Interviewer: How does an antibody grip a sheet where charged and greasy side chains lie side by side? That is the problem on this bacterial PaaI family thioesterase.

Target: MKKYPFLEELGIEVLYAKDGESELAIDLTKKHTTSWGSMHGGVTMTLLDVCMSRAARSADPEESGAATIEMKVSFFQPGGQIGQRVTAKGRLLHNSGRMFFCEGEIWNGEKLVAKALGTFKLFHSATLSKS

Starting antibody Fv: VH: QVQLVQSGAEVKKPGASVKVSCKASGYDFEFYYINWMRQAPGQGLEWMGWIVAIAGITKYADKFQGRVTFTLDTSISTAYMELSRLRSDDTAVYYCARSEFSRGPFDYWGQGTLVTVSS VL: DVVMTQSPLSLPVTLGQPASISCRSSQSLLAGRGNTYLHWYLQKPGQSPQLLIYKASNRFSGVPDRFSGSGSGTDFTLKISRVEAEDVGVYYCMQTLHSPHTFGQGTKLEIK

Predicted starting complex, target first:
Amino acid sequence: MKKYPFLEELGIEVLYAKDGESELAIDLTKKHTTSWGSMHGGVTMTLLDVCMSRAARSADPEESGAATIEMKVSFFQPGGQIGQRVTAKGRLLHNSGRMFFCEGEIWNGEKLVAKALGTFKLFHSATLSKS
Amino acid sequence: QVQLVQSGAEVKKPGASVKVSCKASGYDFEFYYINWMRQAPGQGLEWMGWIVAIAGITKYADKFQGRVTFTLDTSISTAYMELSRLRSDDTAVYYCARSEFSRGPFDYWGQGTLVTVSS
Amino acid sequence: DVVMTQSPLSLPVTLGQPASISCRSSQSLLAGRGNTYLHWYLQKPGQSPQLLIYKASNRFSGVPDRFSGSGSGTDFTLKISRVEAEDVGVYYCMQTLHSPHTFGQGTKLEIK
């Protein structure tokens, strides 16, 4: 079993994460939607969180994990219906020490669903936190 | 209605500094980028960089690194561009413009601020 | 820096006739899975630039459908199907994939 069961359970695909950039995708099913068949805002926020953190982590080859410090999200349109494919794009804007600032976008085709700006803290070497 | 209103024209001597303001209205100021451009008389457009309110993050074009400073005052939804050690070839109309993303188009522009540098 | 080369630099056109402006990038403007970071602006006489086309082919809100954009990678075209008097001004392409963001030299469209 892979290390990321939450992502696997949601069916989130990581298309790439490299050089401070990331792209994810998800094929919407009933479990991702509200009772009215539109993508849950929480799924949108999860995609944004993951795409931004994966963008940040991709720029630091020695990272051992990341924590979300804050995200600001705007929702512009409904995310989509069952059977549609939604993509998420993350981009590292700036890093200072272990603080990483990213932007994220959620797309359904050419339709912008949501955007985010977020701050992440990257950790190095989990063995340093264990004696 | 999205609107960007810039400060008035300025005349400066070589070696001085200039600070241009760009007041935004009609949108969530903190969530968008402000880009700065300039256009010398009879010339094309040149990008100088951007600033976004989250942590005061800036990106400067290398040509201006060390001479330009972008700042914000979020309480009055205003961005500032300060250019120091002015030369006669800094004479230009300076523009601010909004973008939704760091790589996005500039969807709304200020009216421009003429800065004239002459002895 | 990515160099954006427009042609022609001067474009006299008869009212009602089509116009076409070329923009070439010194580097590809494709990123990820087909995103194109090429935009077009019009600066009318005495005015600030205004957005016409974003991401190569998308018309901005309120832009007449006589304007269209096409191209990918390094070669891009802006077309006006029937030039009107209000279309006079300088047209710029701009790339936003690479830092610094860079503009083409401008194409001055005039009515003959």

Designer: Every structure and outcome here comes from computation, not measurement. H: and L: mark the binder's heavy and light chains, target residues have no prefix, and numbering is sequential along each chain.

Interviewer: Would you expect H:Phe101 to Tyr with L:Gly32 to Lys to loosen the hold?

Designer: H:Phe101, in CDR-H3, rests against Glu103, Glu105, Leu112 and Lys115, while L:Gly32, in CDR-L1, grazes Glu23. Yes, the predicted hold loosens greatly. No reliable pose emerges, and either replacement could be responsible.

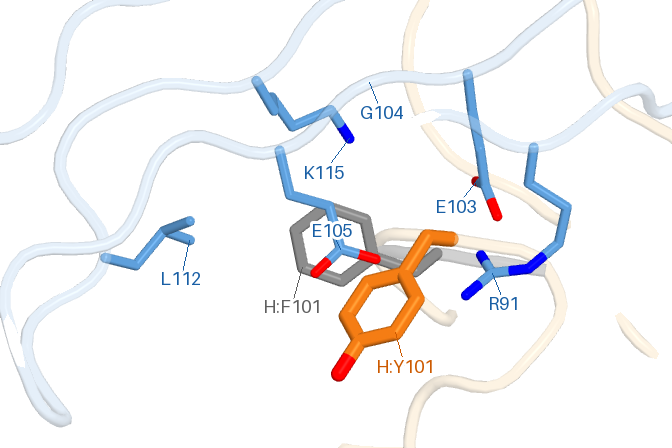
H:Phe101 to Tyr, old side chain gray and new orange, with target residues including Glu103 and Lys115 in blue. The close-ups each come from a single predicted structure, whose polar contacts are dashed; only those that persist from model to model count as bonds in the text.

Interviewer: Would ordering H:Phe101 to Tyr with H:Ser102 to Asp give me a better binder?

Designer: H:Ser102, next to that ring, hydrogen-bonds to Glu103 through both backbone and side chain. No, a far worse one is predicted, with no dependable pose. Aspartate may repel Glu103, though tyrosine remains suspect too.

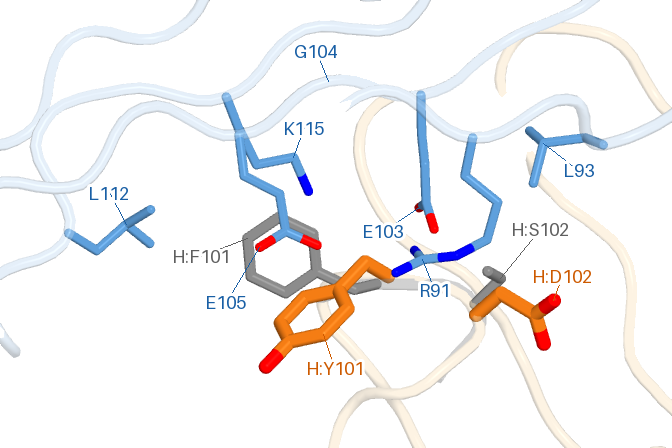
H:Phe101 to Tyr and H:Ser102 to Asp, with Glu103 and Glu105.

Interviewer: Does H:Phe31 to Ile with L:Asn35 to Asp keep, gain or lose binding?

Designer: H:Phe31, in CDR-H1, covers Lys72 through Ser74 and Lys115 through Leu117; L:Asn35 hydrogen-bonds to Lys89. The pair is predicted to gain binding and becomes the running best. Isoleucine touches Lys72 and Lys115, retaining a backbone hydrogen bond to the latter, and aspartate forms a salt bridge with Lys89. Easier fit or charge pairing could explain it.

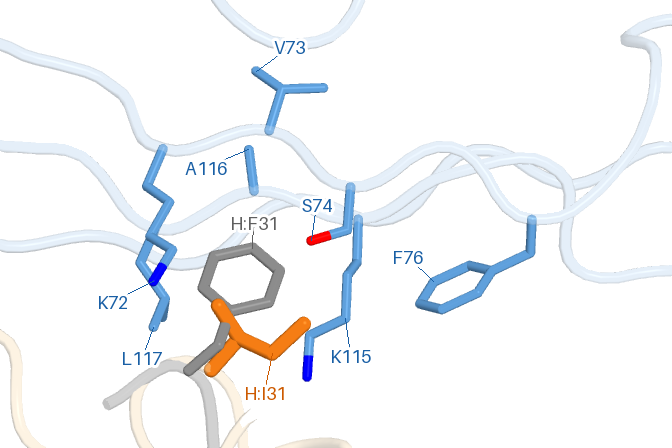
H:Phe31 to Ile, with Lys72 and Lys115.

Interviewer: With H:Ile31 to Trp and H:Phe101 to His, would it hold more firmly?

Designer: Both old residues lean on Lys115. No, far less firmly in the model, which finds no convincing pose. Tryptophan may crowd the sheet, or histidine may be too polar beside Leu112.

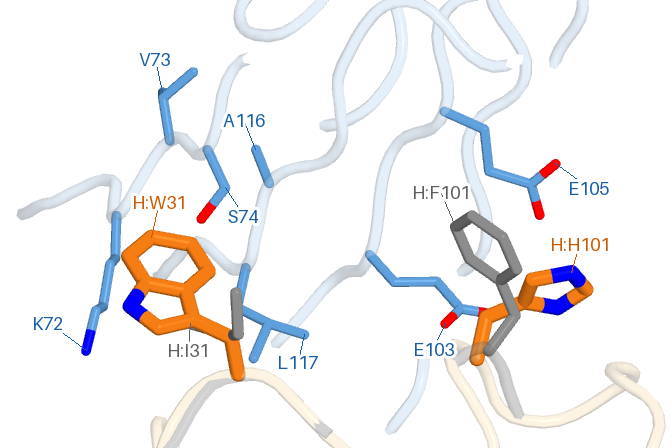
H:Ile31 to Trp and H:Phe101 to His, with Lys72 and Glu105.

Interviewer: Would H:Ile31 to Phe with H:Arg103 to Pro loosen the hold?

Designer: The isoleucine meets its two lysines; H:Arg103 pairs with Glu21 and lies against Arg91 despite their like charges. Yes, the computed hold loosens sharply, leaving the pose uncertain. Phenylalanine is accommodated in the starting design, so I suspect proline, which removes a charge and constrains the loop.

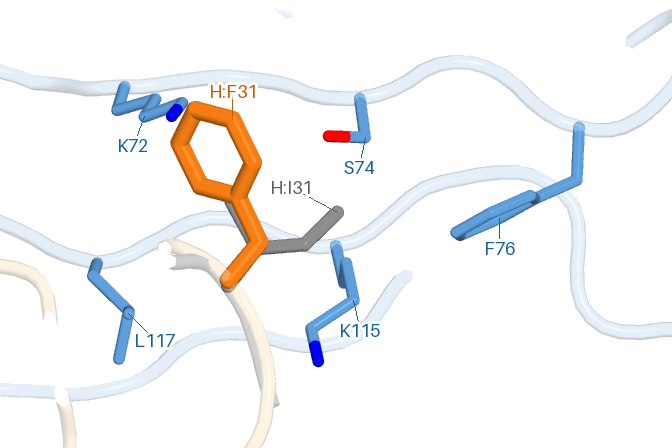
H:Ile31 to Phe, with Lys72 and Lys115.

Interviewer: Would H:Tyr33 to Asp with H:Ser102 to Asn make a better binder?

Designer: H:Tyr33 lies on Leu93 and, like the serine, hydrogen-bonds to Glu103. No, the prediction is far worse, without a settled pose. Disturbing two partners of Glu103 is a plausible cause.

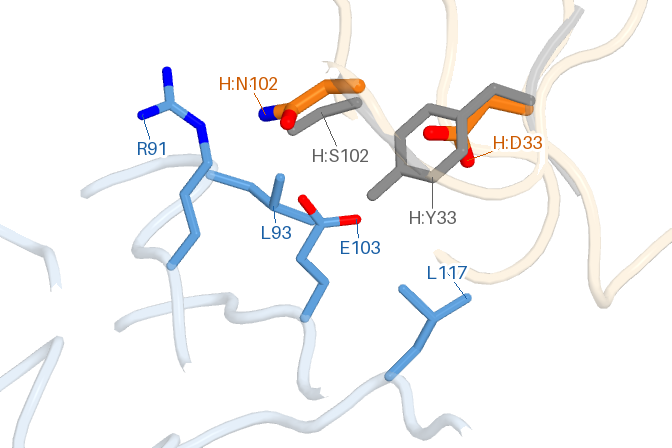
H:Tyr33 to Asp and H:Ser102 to Asn, with Leu93 and Glu103.

Interviewer: Is H:Tyr33 to Val alone expected to keep, gain or lose binding?

Designer: That isolates the residue spanning Leu93 and Glu103. It is expected to lose heavily. There is no trustworthy pose, but valine lacks both the ring's reach and its hydroxyl, which probably matters.

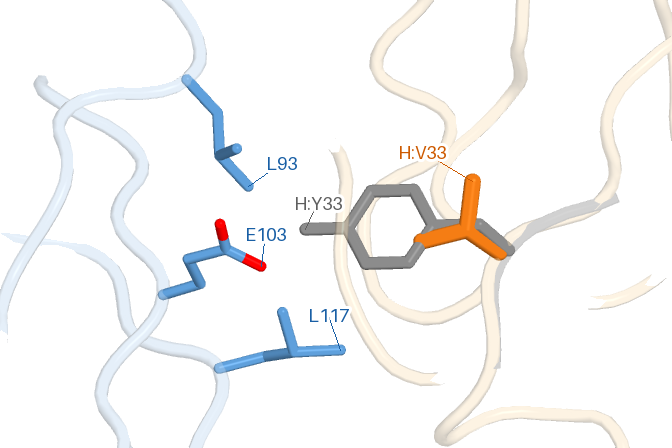
H:Tyr33 to Val, with Leu93 and Glu103.

Interviewer: Would H:Ile31 to Trp with L:Arg33 to Val hold more firmly?

Designer: H:Ile31 contacts Lys72 and Lys115, and L:Arg33 contacts Glu23. No, much less firmly by prediction, with no clear placement. Both tryptophan rounds fare badly, but neither separates it from its companion replacement.

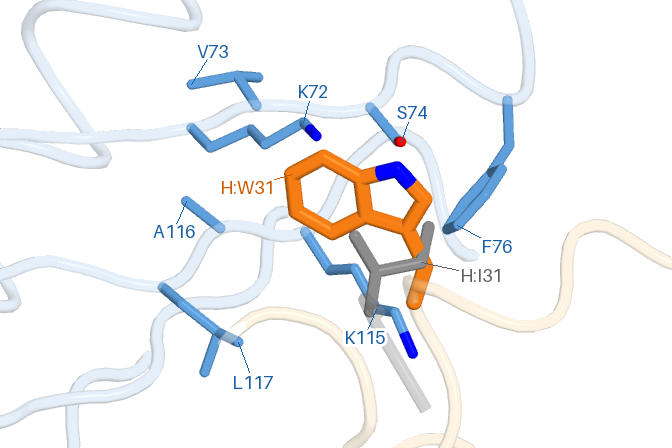
H:Ile31 to Trp, with Lys72, Phe76 and Lys115.

Interviewer: Do you expect H:Tyr33 to His with H:Ser102 to Asn to loosen the grip?

Designer: These are the Glu103 partners again. Yes, the modelled grip loosens greatly, and the pose is unresolved. Both newcomers can donate hydrogen bonds, so geometry may matter as much as polarity.

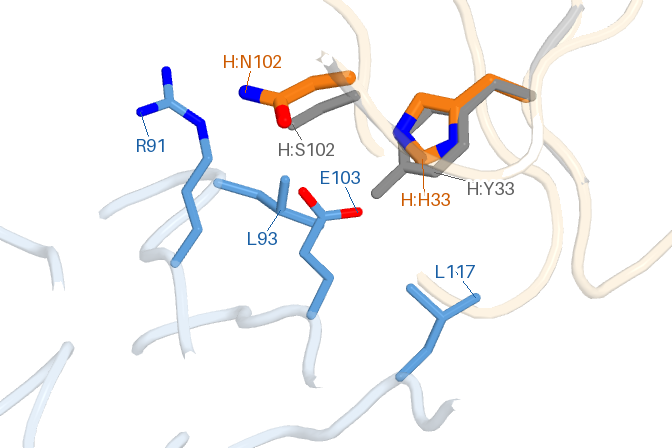
H:Tyr33 to His and H:Ser102 to Asn, with Leu93 and Glu103.

Interviewer: Would ordering H:Ile57 to Leu with L:Ala31 to Arg improve on what I have?

Designer: H:Ile57, in CDR-H2, touches His94 and Phe101; L:Ala31 has no consistent partner. Yes, a better binder is predicted, and both replacements carry forward. Leucine settles against Leu93 and His94, while arginine makes a salt bridge with Glu21. Either could supply the gain.

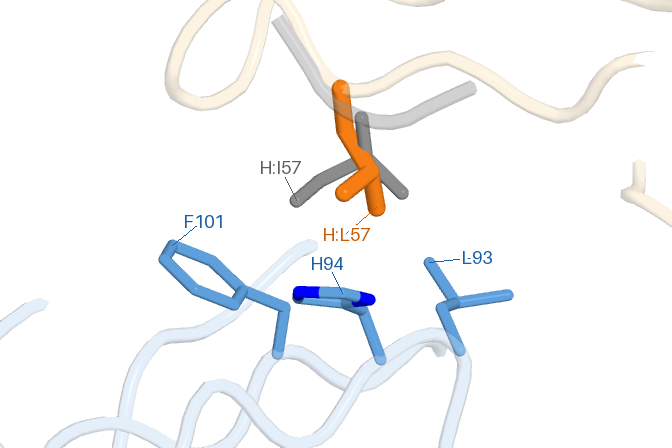
H:Ile57 to Leu, with Leu93, His94 and Phe101.

Interviewer: Does H:Glu100 to Asp with H:Arg103 to Pro keep, gain or lose binding?

Designer: H:Glu100 meets Lys115 through packing and a backbone hydrogen bond; H:Arg103 meets Glu21 and Arg91. A large loss is predicted, with no credible pose. Proline again may distort CDR-H3, though the shorter acid could contribute.

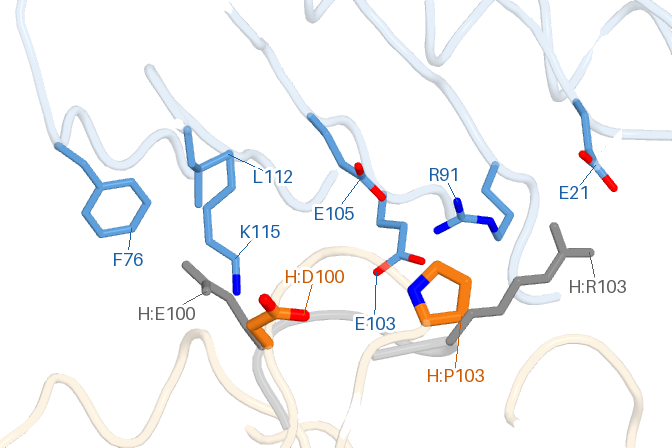
H:Glu100 to Asp and H:Arg103 to Pro, with Glu21, Arg91 and Lys115.

Interviewer: With H:Tyr33 to Arg and L:Tyr37 to Val, is the hold firmer?

Designer: These tyrosines hydrogen-bond to Glu103 and Arg91, respectively. No, the computed hold is far weaker and the placement unreliable. Losing either ring or its hydroxyl might account for it.

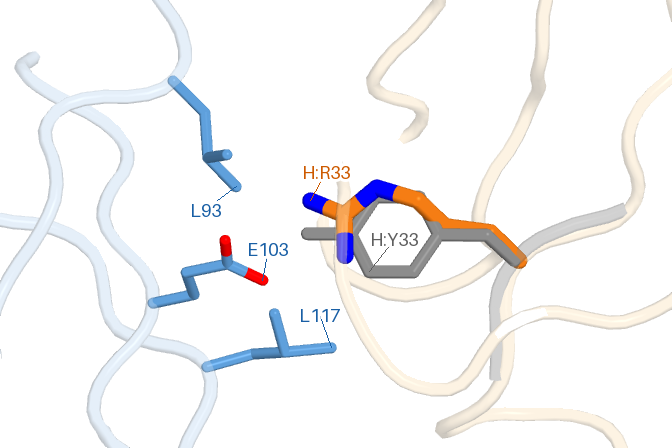
H:Tyr33 to Arg, with Leu93 and Glu103.

Interviewer: Would H:Glu100 to Leu loosen the hold?

Designer: The glutamate lies along Lys115 without forming a salt bridge. No, the predicted hold tightens, making this the running best. Leucine keeps the packing and backbone bond to Lys115 and also reaches Phe76. A hydrophobic side chain apparently suits that ring and the lysine's hydrocarbon stem.

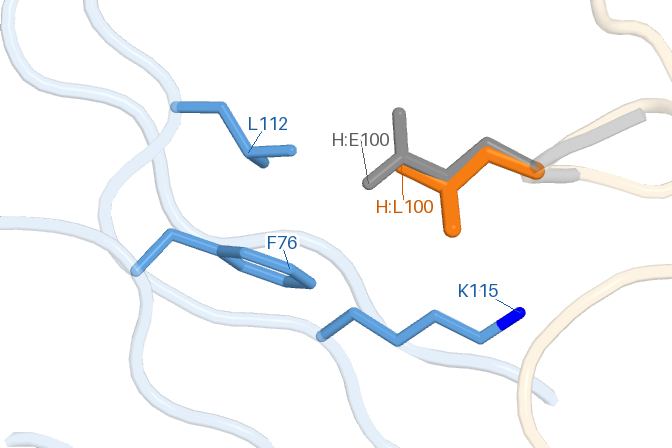
H:Glu100 to Leu, with Phe76 and Lys115.

Interviewer: Would reverting L:Asp35 to Asn give a better binder?

Designer: The aspartate has its salt bridge with Lys89. No, an equivalent one is predicted, so aspartate stays. Asparagine hydrogen-bonds to Glu23 and Lys89, perhaps compensating. This hints that H:Ile31 drives the earlier paired gain, although the surrounding design now differs.

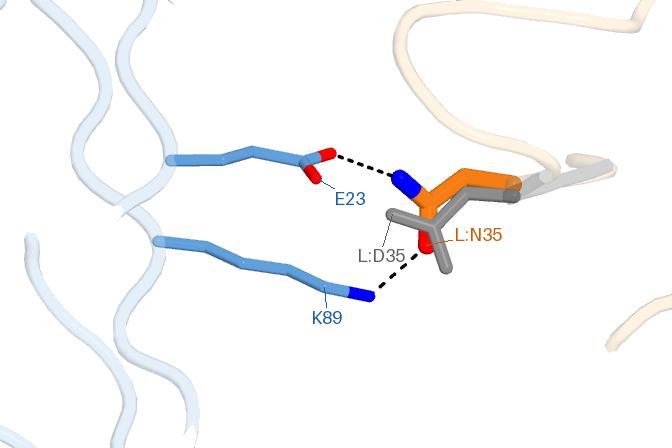
L:Asp35 to Asn, with Glu23 and Lys89.

Interviewer: Should L:Asp35 to Arg with L:Asn58 to Asp keep, gain or lose binding?

Designer: L:Asp35 pairs with Lys89, and L:Asn58, in CDR-L2, only brushes Glu110. It is expected to keep binding, and the running best stands. Arginine bridges to Glu105 but sits near positive Lys89, the new aspartate lies near negative Glu110, and L:Arg33 trades a backbone bond to Glu23 for a salt bridge. Attractions and repulsions may cancel.

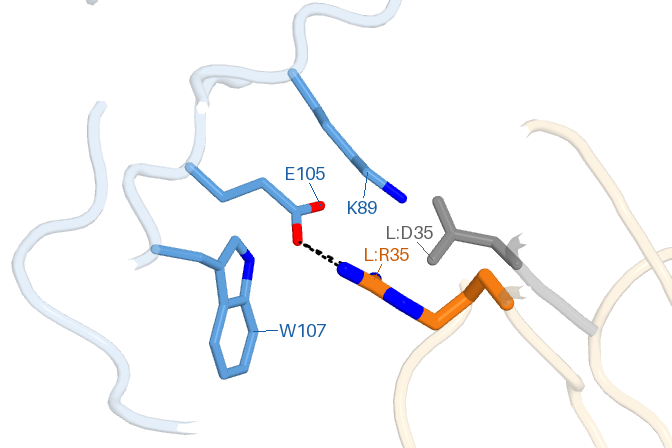
L:Asp35 to Arg, with Lys89 and Glu105.

Interviewer: Would H:Leu57 to Tyr with L:Tyr37 to Ile grip more firmly?

Designer: The leucine touches Leu93 and His94; L:Tyr37 bonds to Arg91. No, less firmly in the model. H:Tyr57 contacts His94 and Phe101, while L:Ile37 finds no steady partner. Losing the Leu93 contact or the Arg91 bond may be the cost, even though H:Ser102 picks up Arg91.

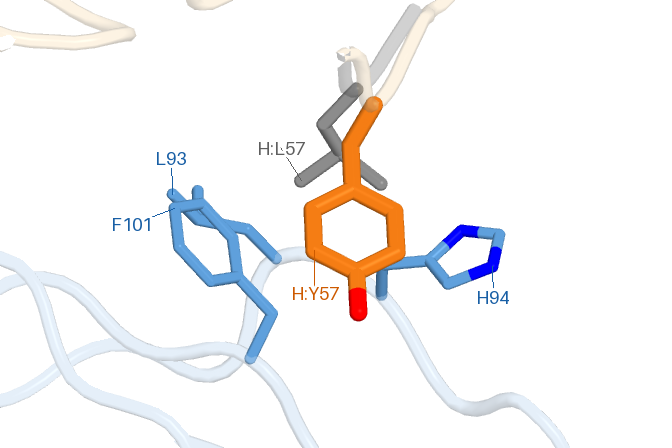
H:Leu57 to Tyr, with Leu93, His94 and Phe101.

Interviewer: Would you expect H:Ser102 to Arg to loosen it?

Designer: Serine makes its two hydrogen bonds to Glu103. Yes, the predicted hold loosens. Arginine keeps the backbone bond, touches Leu93 and bonds to the backbone of Leu92, but these seemingly cannot replace the hydroxyl's bond to Glu103.

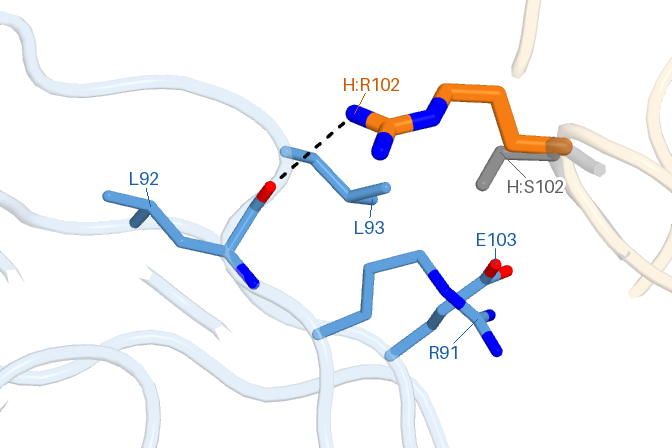
H:Ser102 to Arg, with Leu92, Leu93 and Glu103.

Interviewer: Which design comes out best overall?

Designer: The one carrying H:Phe31 to Ile, H:Ile57 to Leu, H:Glu100 to Leu, L:Ala31 to Arg and L:Asn35 to Asp. It is predicted to be far better than the start, with a confidently modelled interface.

Its sequence: VH: QVQLVQSGAEVKKPGASVKVSCKASGYDFEIYYINWMRQAPGQGLEWMGWIVAIAGLTKYADKFQGRVTFTLDTSISTAYMELSRLRSDDTAVYYCARSLFSRGPFDYWGQGTLVTVSS VL: DVVMTQSPLSLPVTLGQPASISCRSSQSLLRGRGDTYLHWYLQKPGQSPQLLIYKASNRFSGVPDRFSGSGSGTDFTLKISRVEAEDVGVYYCMQTLHSPHTFGQGTKLEIK

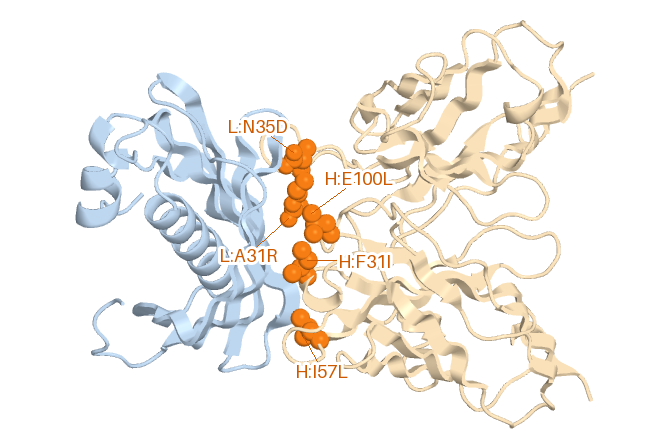
The final complex, target pale blue and binder pale orange, with side chains that differ from the start as orange spheres.

Interviewer: What does this target want from a binder?

Designer: The predictions favor two hydroxyls meeting Glu103, from aromatic H:Tyr33 and small H:Ser102, plus hydrophobic H:Leu100 against Phe76 and Lys115. Single replacements support all three.

Paired replacements give less certain support to aliphatic H:Ile31 and H:Leu57, aromatic H:Phe101, L:Tyr37 at Arg91, and positive L:Arg31 and H:Arg103 at Glu21. The position facing Lys89 appears permissive, accepting Asp, Asn or Arg.

The predictions argue against replacing H:Tyr33 or enlarging H:Ser102 and, more tentatively, against proline for H:Arg103, tryptophan for H:Ile31, or a more polar ring for H:Phe101.